Mutating a minibinder against a Nautiliaceae protein

The target was the dinitrogenase iron-molybdenum cofactor biosynthesis domain-containing protein from Nautiliaceae.

Target sequence: MKIVITSNGEFIGSKFCPHFEECKYLIVYDTKTKLYGARKSPSFNTKNILTLTKFLKQIYIKNIITGKKINDKFFKVFIPTKKDITVEEAIIDFLESYNF

Starting minibinder: SDEEQRAKLIAALEEIRENGKDSKRFQIFADLWLQRAGQPNGSPSNMSKEEKKSLRKVLTAFVADAKKKGKSSSKAEEVLREVLN

Structure prediction before any mutation:
């Protein structure tokens, strides 16, 4: 399963960014391979939410860790209870909450 | 040197994988940070204050858990003392 985490930086130790379409980086984590990669967010310059949601649909990522709900039923959003955290901490909190 | 510090960090993360097998959190942490340490800026001297804070927090928790269980944590302790001080 691939998830996206909105981030201020390109590393898993970077600060989590709660502002979905305003984030500078997207961290893509694959729970099966345990691998992650980073890319600049396509919406960073415009702050346009539709630019980001369209991009995520094109790469078929439904699970998002960010700071607000997204008004689009395609996505399943996890909102960390604490926002002053790193991307790595957000991933761990999500995976613990996801554990069936 | 940067390469010595990176090697110490990698060794500590591998110690977590070996001696923290009972903890899903420690395994996820080790997997994520082993990949981070392998990146071009993967030495501790290139890490942000936030990255180092996260490393110290989890290494400290691992050391406490390993000592409670009678398992080795010496490589994690070395990183806390010499790399992330």
């Amino acid at each position: 399963m691939k998830i996206v985490i909105t981030s201020n930086g390109e590393f898993i130790g970077s600060k989590f960014c709660p502002h979905f379409e305003e984030c500078k980086y997207l961290i893509v984590y694959d729970t099966k391979t345990k691998l992650y990669g980073a890319r600049k967010s396509p919406s960073f310059n415009t702050k346009n939410i539709l630019t980001l949601t369209k991009f995520l649909k094109q790469i078929y990522i439904k699970n998002i860790i960010t700071g607000k709900k997204i008004n689009d039923k395609f996505f399943k959003v996890f909102i960390p209870t604490k926002k002053d955290i790193t991307v790595e901490e957000a991933i761990i909190d999500f995976l613990e909450s996801y554990n069936f | 040197s940067d390469e010595e510090q990176r090697a110490k960090l990698i060794a500590a993360l591998e110690e977590i994988r070996e001696n923290g097998k009972d903890s899903k959190r420690f395994q996820i942490f080790a997997d994520l940070w082993l990949q981070r340490a392998g990146q071009p800026n993967g030495s501790p001297s290139n890490m942000s204050k936030e990255e180092k804070k996260s490393l110290r927090k989890v290494l400290t928790a691992f050391v406490a858990d390993a000592k409670k269980k009678g398992k080795s944590s010496s490589k994690a302790e070395e990183v806390l003392r010499e790399v992330l001080n």

Every structure and effect on binding described here was computed, and none was measured.

The first mutant changed binder arginine 36 to phenylalanine and glutamine 39 to tyrosine, and was computed to be strongly unfavorable against the starting baseline. Arg36, on helix 2, had rested against target Phe11 and Ile12, while loop residue Gln39 grazed target Phe11 and Tyr36. Aromatic rings might seem suited to such neighbors, but no reliable complex was predicted, and neither mutation could be blamed separately.

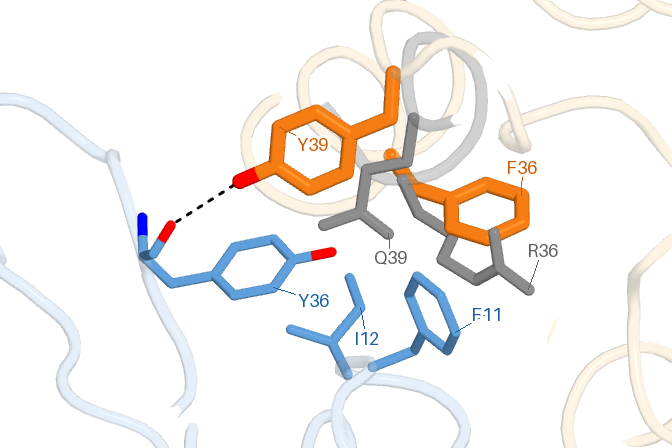
Arginine 36 to phenylalanine and glutamine 39 to tyrosine, with old side chains gray, new ones orange, and target Phe11, Ile12 and Tyr36 blue. Only one of the repeated predictions is pictured each time, with dashes for its possible hydrogen bonds; the text counts only contacts that most of the models share.

Changing glutamine 35 to leucine was predicted to diminish binding. This helix 2 glutamine had lain against target Leu35 and Tyr36 and hydrogen bonded to the latter's backbone. A leucine side chain cannot form that bond, which may explain why the mutant's placement was uncertain.

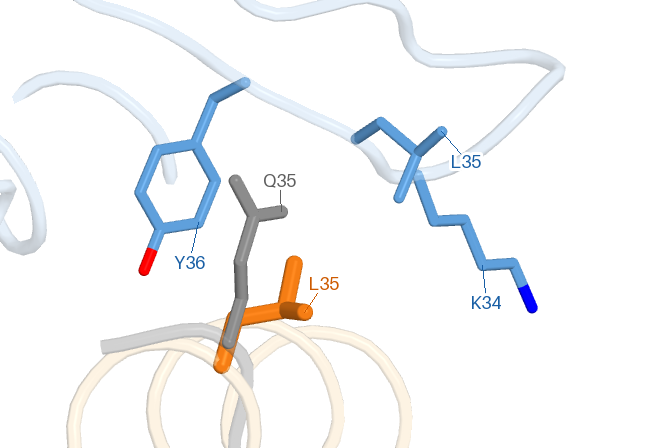
Glutamine 35 to leucine, beside target Lys34, Leu35 and Tyr36.

Arginine 36 to leucine came out far behind in the prediction. With the arginine gone from target Phe11 and Ile12, the binder had no dependable position. Arginine's long chain and flat end can both lie against nonpolar groups, and the shorter, branched leucine perhaps could not reproduce that fit.

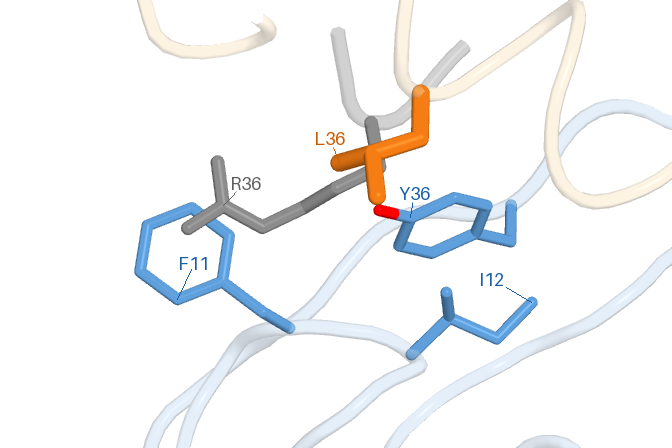
Arginine 36 to leucine, near target Phe11, Ile12 and Tyr36.

For isoleucine 28 to leucine with tryptophan 33 to arginine, both on helix 2, the predicted effect was neutral. Leu28 kept the contacts with target Ile92 and Leu95, while Arg33 traded the tryptophan's packing against target Ile12 and Gly13 for a salt bridge to Glu88. Other contacts appeared, including a salt bridge from binder Asp31 to target Lys34. Gains and losses may have canceled, and the baseline was retained.

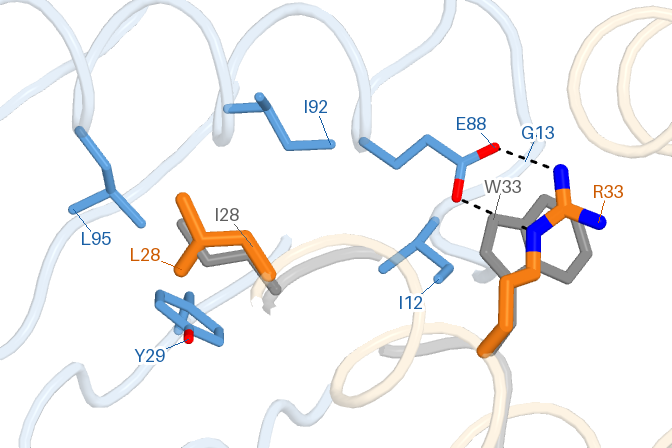
Tryptophan 33 to arginine and isoleucine 28 to leucine, among target Ile12, Gly13, Glu88, Ile92 and Leu95.

A mutant combining tryptophan 33 to isoleucine with glutamine 39 to tyrosine was computed to be unfavorable. It removed the broad ring over target Ile12 and Gly13 and added bulk near target Phe11 and Tyr36. Either could have hurt, and the complex was too uncertain to tell which.

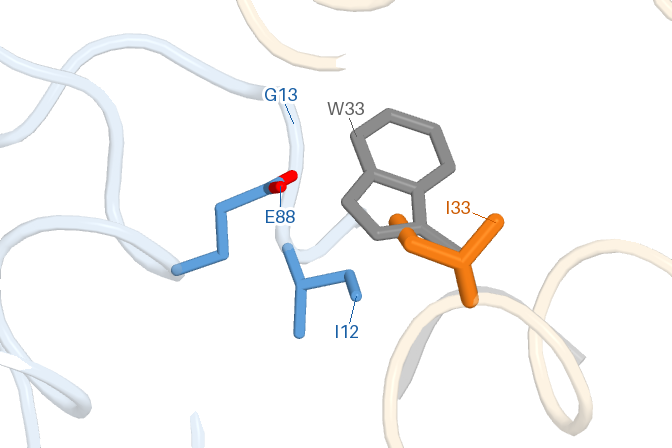
Tryptophan 33 to isoleucine, with target Ile12, Gly13 and Glu88.

Tryptophan 33 to tyrosine, together with asparagine 46 to glycine, was predicted to boost binding greatly. Tyr33 stayed against target Ile12, left Gly13, and met Glu88 with a hydrogen bond. Binder Asp31 also gained a salt bridge to target Lys34, and the backbone of binder Leu32 bonded to target Tyr36. Loop position 46 had no consistent target contact before or after, though glycine might have eased the loop's geometry. The credit could not be divided, and both mutations entered the baseline.

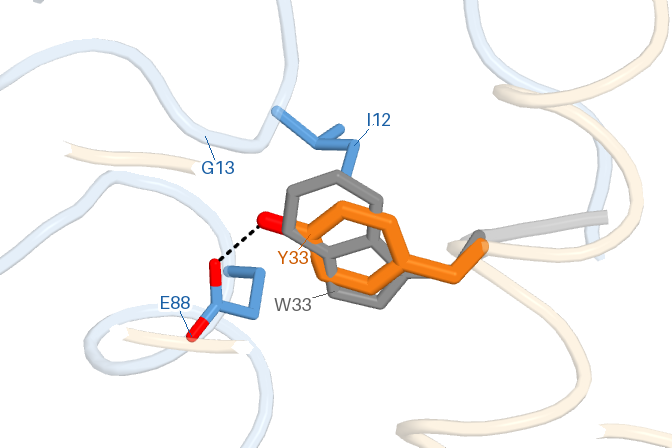
Tryptophan 33 to tyrosine, beside target Ile12, Gly13 and Glu88.

The predicted effect of serine 54 to arginine, on helix 3, was positive. The serine had hydrogen bonded to target Glu88, whereas the arginine lay along Thr86, Glu88 and Glu89 and formed salt bridges with the glutamates. A long, positive side chain apparently suited this acidic patch enough to outweigh losses such as binder Tyr33's hydrogen bond and binder Lys57's salt bridge to target Glu89. Arg54 was carried forward.

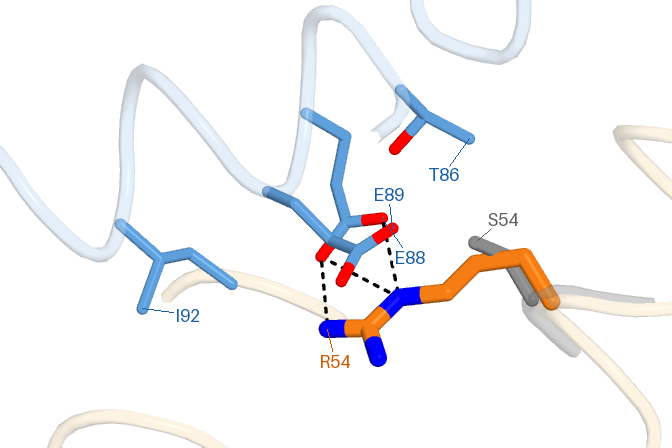
Serine 54 to arginine, near target Thr86, Glu88, Glu89 and Ile92.

With tyrosine 33 to isoleucine and arginine 36 to isoleucine, the next mutant fell far behind in the prediction. The old residues had together covered target Phe11, Ile12 and Glu88, and no convincing complex formed without them. Isoleucine probably lacked the reach at one or both positions.

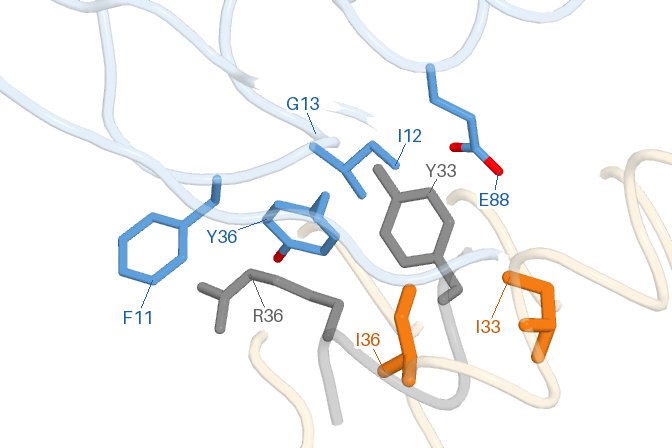
Arginine 36 and tyrosine 33 each to isoleucine, with target Phe11, Ile12, Tyr36 and Glu88.

Serine 43 to asparagine plus arginine 54 to threonine was computed to be very unfavorable. Loop position 43 made no lasting target contact in either form. Thr54 only brushed target Thr86 and Glu88, and the arginine's salt bridges vanished. That loss seemed the likelier cause, even though binder Lys57 recovered its bridge to target Glu89.

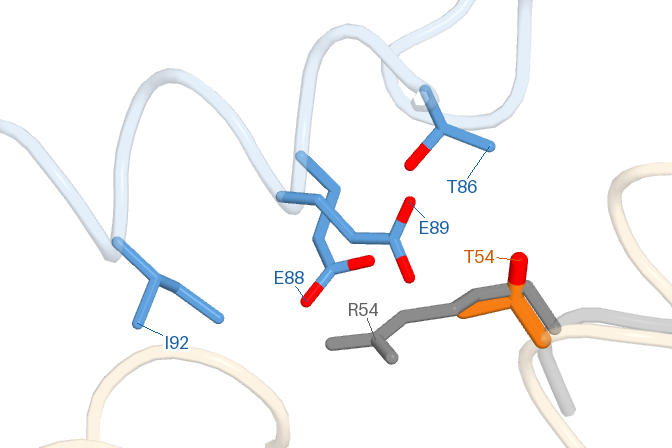
Arginine 54 to threonine, beside target Thr86, Glu88, Glu89 and Ile92.

Mutating leucine 32 to tryptophan was predicted to diminish binding sharply. From helix 2, the leucine had nestled among target Ile12, Tyr29, Tyr36, Glu88 and Ile91. The mutant could not be placed reliably, suggesting that this largely hydrophobic pocket had no room for an indole ring.

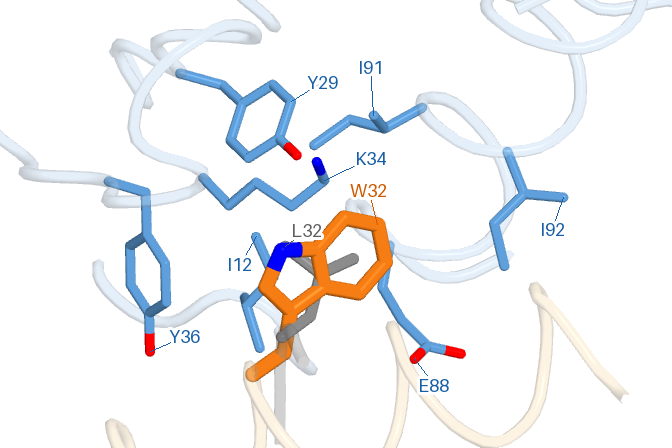
Leucine 32 to tryptophan, amid target Ile12, Tyr29, Tyr36, Glu88 and Ile91.

Glutamine 39 to valine had a negative predicted effect. The glutamine had only skimmed target Phe11 and Tyr36, and the shorter valine made no consistent contact. So small a change in contacts did not fully explain the result.

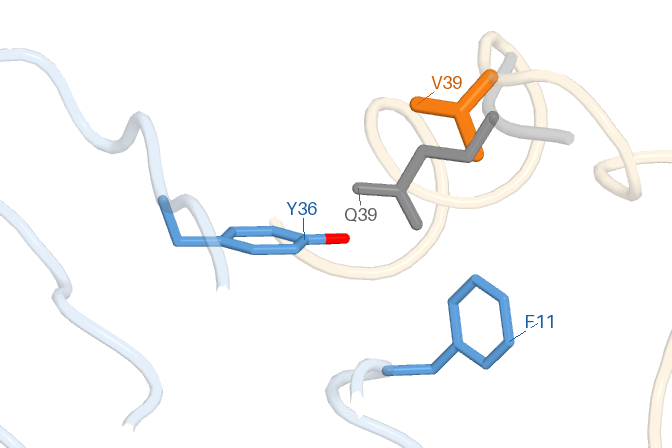
Glutamine 39 to valine, near target Phe11 and Tyr36.

Leucine 32 to tyrosine was computed to be highly unfavorable. The tyrosine met target Phe11, Ile12 and Tyr36 but no longer Tyr29, Glu88 or Ile91. The whole binder shifted, and its Arg25 lost the salt bridges to target Asp93 and Glu96. A ring too large for the pocket had probably displaced the helix, disturbing contacts some distance away.

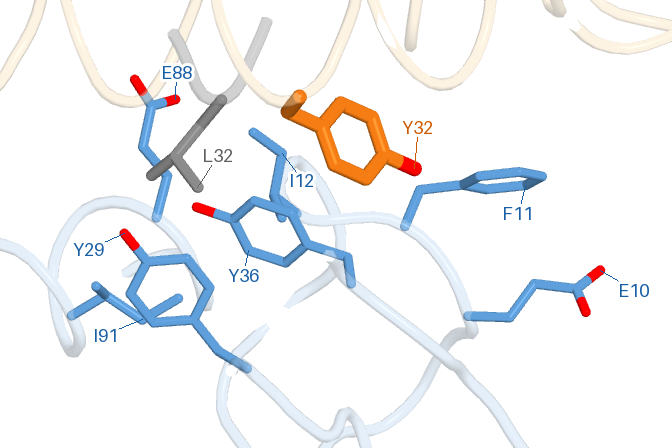
Leucine 32 to tyrosine, with target Phe11, Ile12, Tyr29, Tyr36 and Ile91.

Pairing glutamine 35 to tryptophan with arginine 36 to methionine gave a strongly negative predicted effect. The original residues had spanned target Leu35, Tyr36, Phe11 and Ile12, while their replacements yielded no trustworthy arrangement. Added hydrophobicity seemed a poor substitute for the original shapes and polar groups, although the mutations were not tested apart.

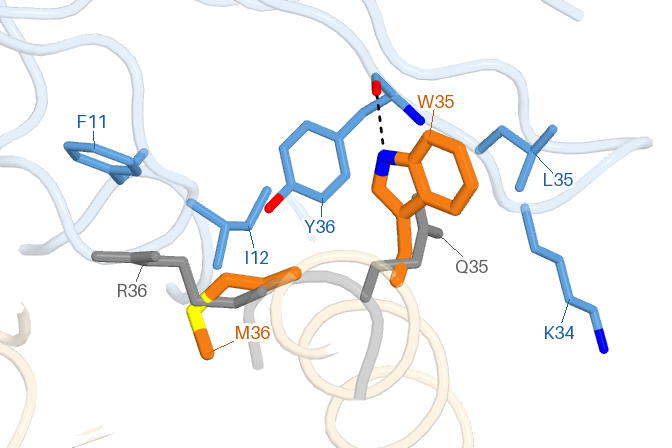
Glutamine 35 to tryptophan and arginine 36 to methionine, near target Phe11, Ile12, Leu35 and Tyr36.

Lysine 24 to leucine, with tyrosine 33 back to tryptophan, came out ahead in the prediction. On helix 2, position 24 exchanged a faint contact with target Asn99 for faint ones with Leu95 and Glu96. Trp33 covered target Ile12 and Gly13 and, unlike at the start, also hydrogen bonded to Glu88. Binder Gln39 settled against target Phe11 and Tyr36 and hydrogen bonded to the latter, which lost its bonds to the backbone of binder Leu32 and Arg36. Both mutations joined the baseline, their separate contributions unknown.

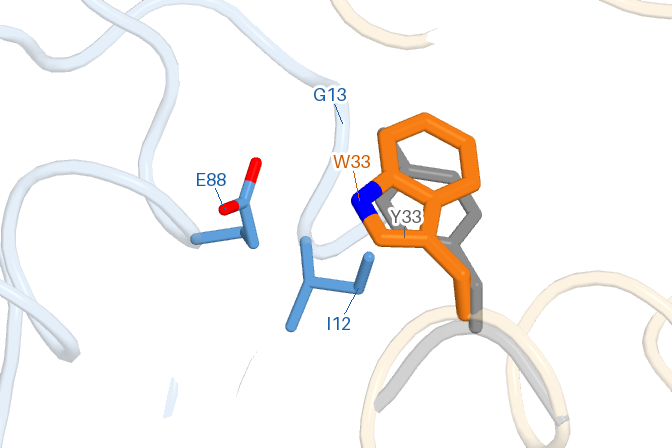
Tyrosine 33 to tryptophan, beside target Ile12, Gly13 and Glu88.

Glutamate 51 to asparagine, on helix 3, was predicted to diminish binding severely. The glutamate had rested against target Gly13, and the shorter, neutral residue left the complex uncertain. Length or charge may have mattered, but that modest contact hardly accounted for so large an effect.

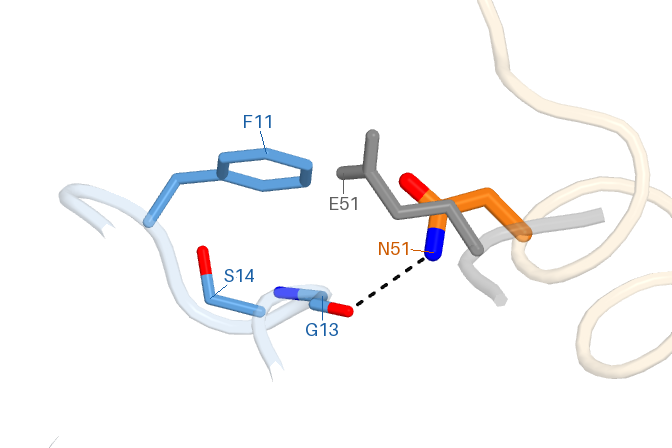
Glutamate 51 to asparagine, near target Phe11, Gly13 and Ser14.

The mutant carrying glutamine 35 to glutamate and lysine 53 to glutamine came out far behind in the prediction. Glu35 still touched target Leu35 and Tyr36 but lost the hydrogen bond that Gln35 made, in this baseline, to the backbone of target Lys34. Binder Gln39 also slipped off target Phe11. Position 53, on helix 3, had no stable target contact either way, so the likelier problem was that charged glutamate cannot donate a hydrogen bond to a backbone carbonyl.

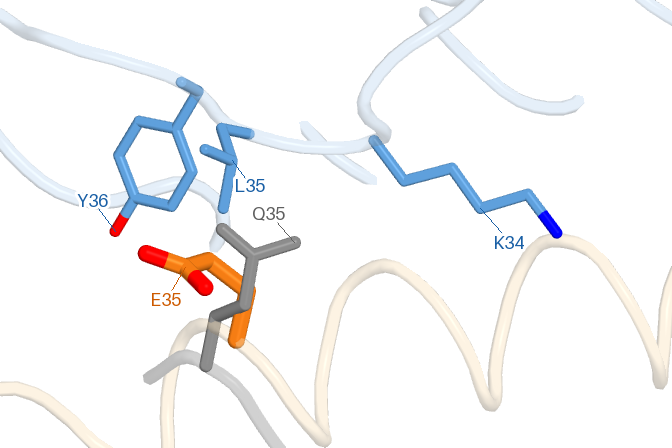
Glutamine 35 to glutamate, alongside target Lys34, Leu35 and Tyr36.

Leucine 32 to tryptophan, repeated on the updated baseline, was again computed to be strongly unfavorable. The leucine had sat among target Ile12, Tyr29, Glu88 and Ile91, and the larger ring gave no credible complex. The intervening mutations had apparently made no extra room.

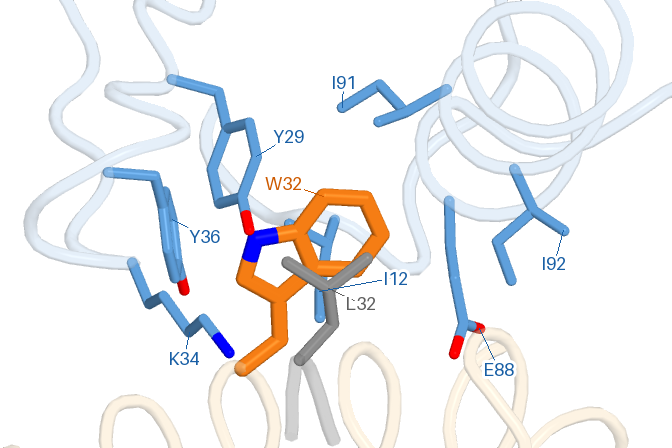
Leucine 32 to tryptophan, with target Ile12, Tyr29, Tyr36, Glu88 and Ile91.

For glutamate 50 to aspartate with glutamate 51 to valine, the predicted effect was large and negative. Glu50 had been close to the similarly charged target Asp84, and Glu51 against target Gly13, but the mutant's position was unresolved. Both replacements are shorter and less helix-friendly than glutamate, so lost reach or a less stable helix 3 could have contributed.

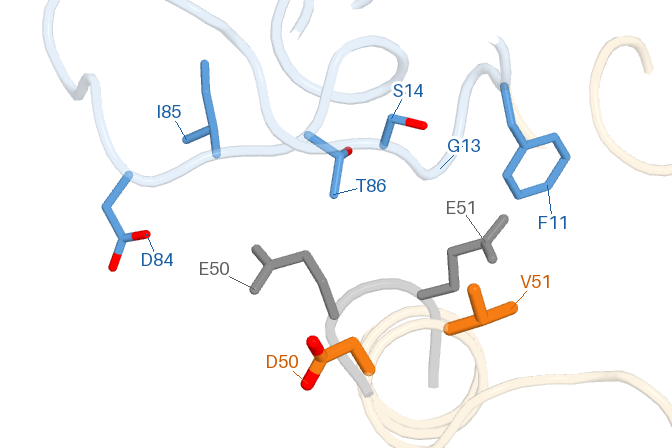
Glutamate 51 to valine and glutamate 50 to aspartate, near target Phe11, Gly13, Asp84 and Thr86.

Tryptophan 33 to lysine with glutamate 51 to glutamine was predicted to diminish binding greatly. Both old residues had touched target Gly13, with Trp33 also engaging Ile12 and Glu88, and the new pair produced no reliable complex. Arginine had been tolerated at position 33 in an earlier double mutant, so positive charge there was not an obvious explanation, and losing Glu51 may have contributed.

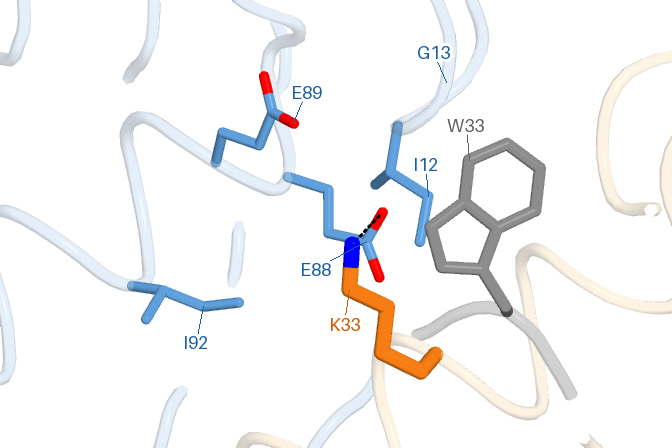
Tryptophan 33 to lysine, among target Ile12, Gly13, Glu88, Glu89 and Ile92.

The best design overall carried lysine 24 to leucine, asparagine 46 to glycine and serine 54 to arginine, with position 33 returned to tryptophan. It came out far ahead of the start in the prediction, with a confidently modelled interface.

Final sequence: SDEEQRAKLIAALEEIRENGKDSLRFQIFADLWLQRAGQPNGSPSGMSKEEKKRLRKVLTAFVADAKKKGKSSSKAEEVLREVLN

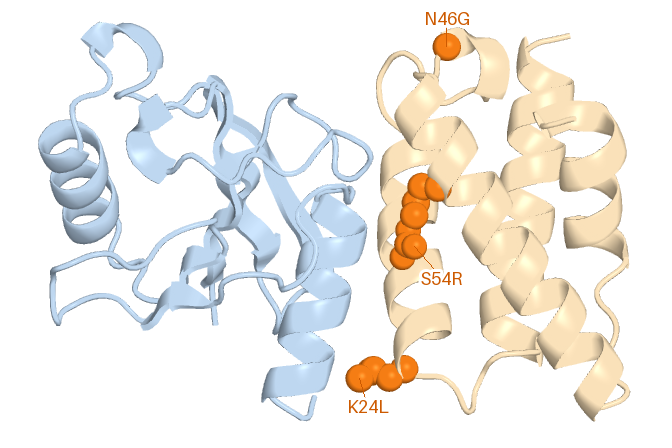
The final complex, with the target pale blue, the binder pale orange, and side chains that differ from the start as orange spheres.

The predictions favored a binder whose helix 2 fitted the target's hydrophobic patch closely. That meant leucine at binder position 32, in the pocket around target Ile12, Tyr29 and Ile91, and an aliphatic residue at 28 against target Ile92 and Leu95. Position 33 did best with an aromatic able to hydrogen bond to target Glu88, either tryptophan or tyrosine. Long polar side chains were preferred nearby: binder Gln35 for bonding to the target's strand backbone, Arg36 over target Phe11 and Ile12, and Gln39 beside target Tyr36.

Around that center, the predictions favored arginines facing acidic patches, with binder Arg54 at target Glu88 and Glu89 and binder Arg25, which was never mutated, at target Asp93 and Glu96. They also favored keeping binder Glu51, for unclear reasons, while binder Leu24 and Gly46 were never tested alone. The changes to avoid were large rings at position 32, hydrophobic replacements at 35, 36 or 39, and probably an acid at 35 or a short side chain at 54.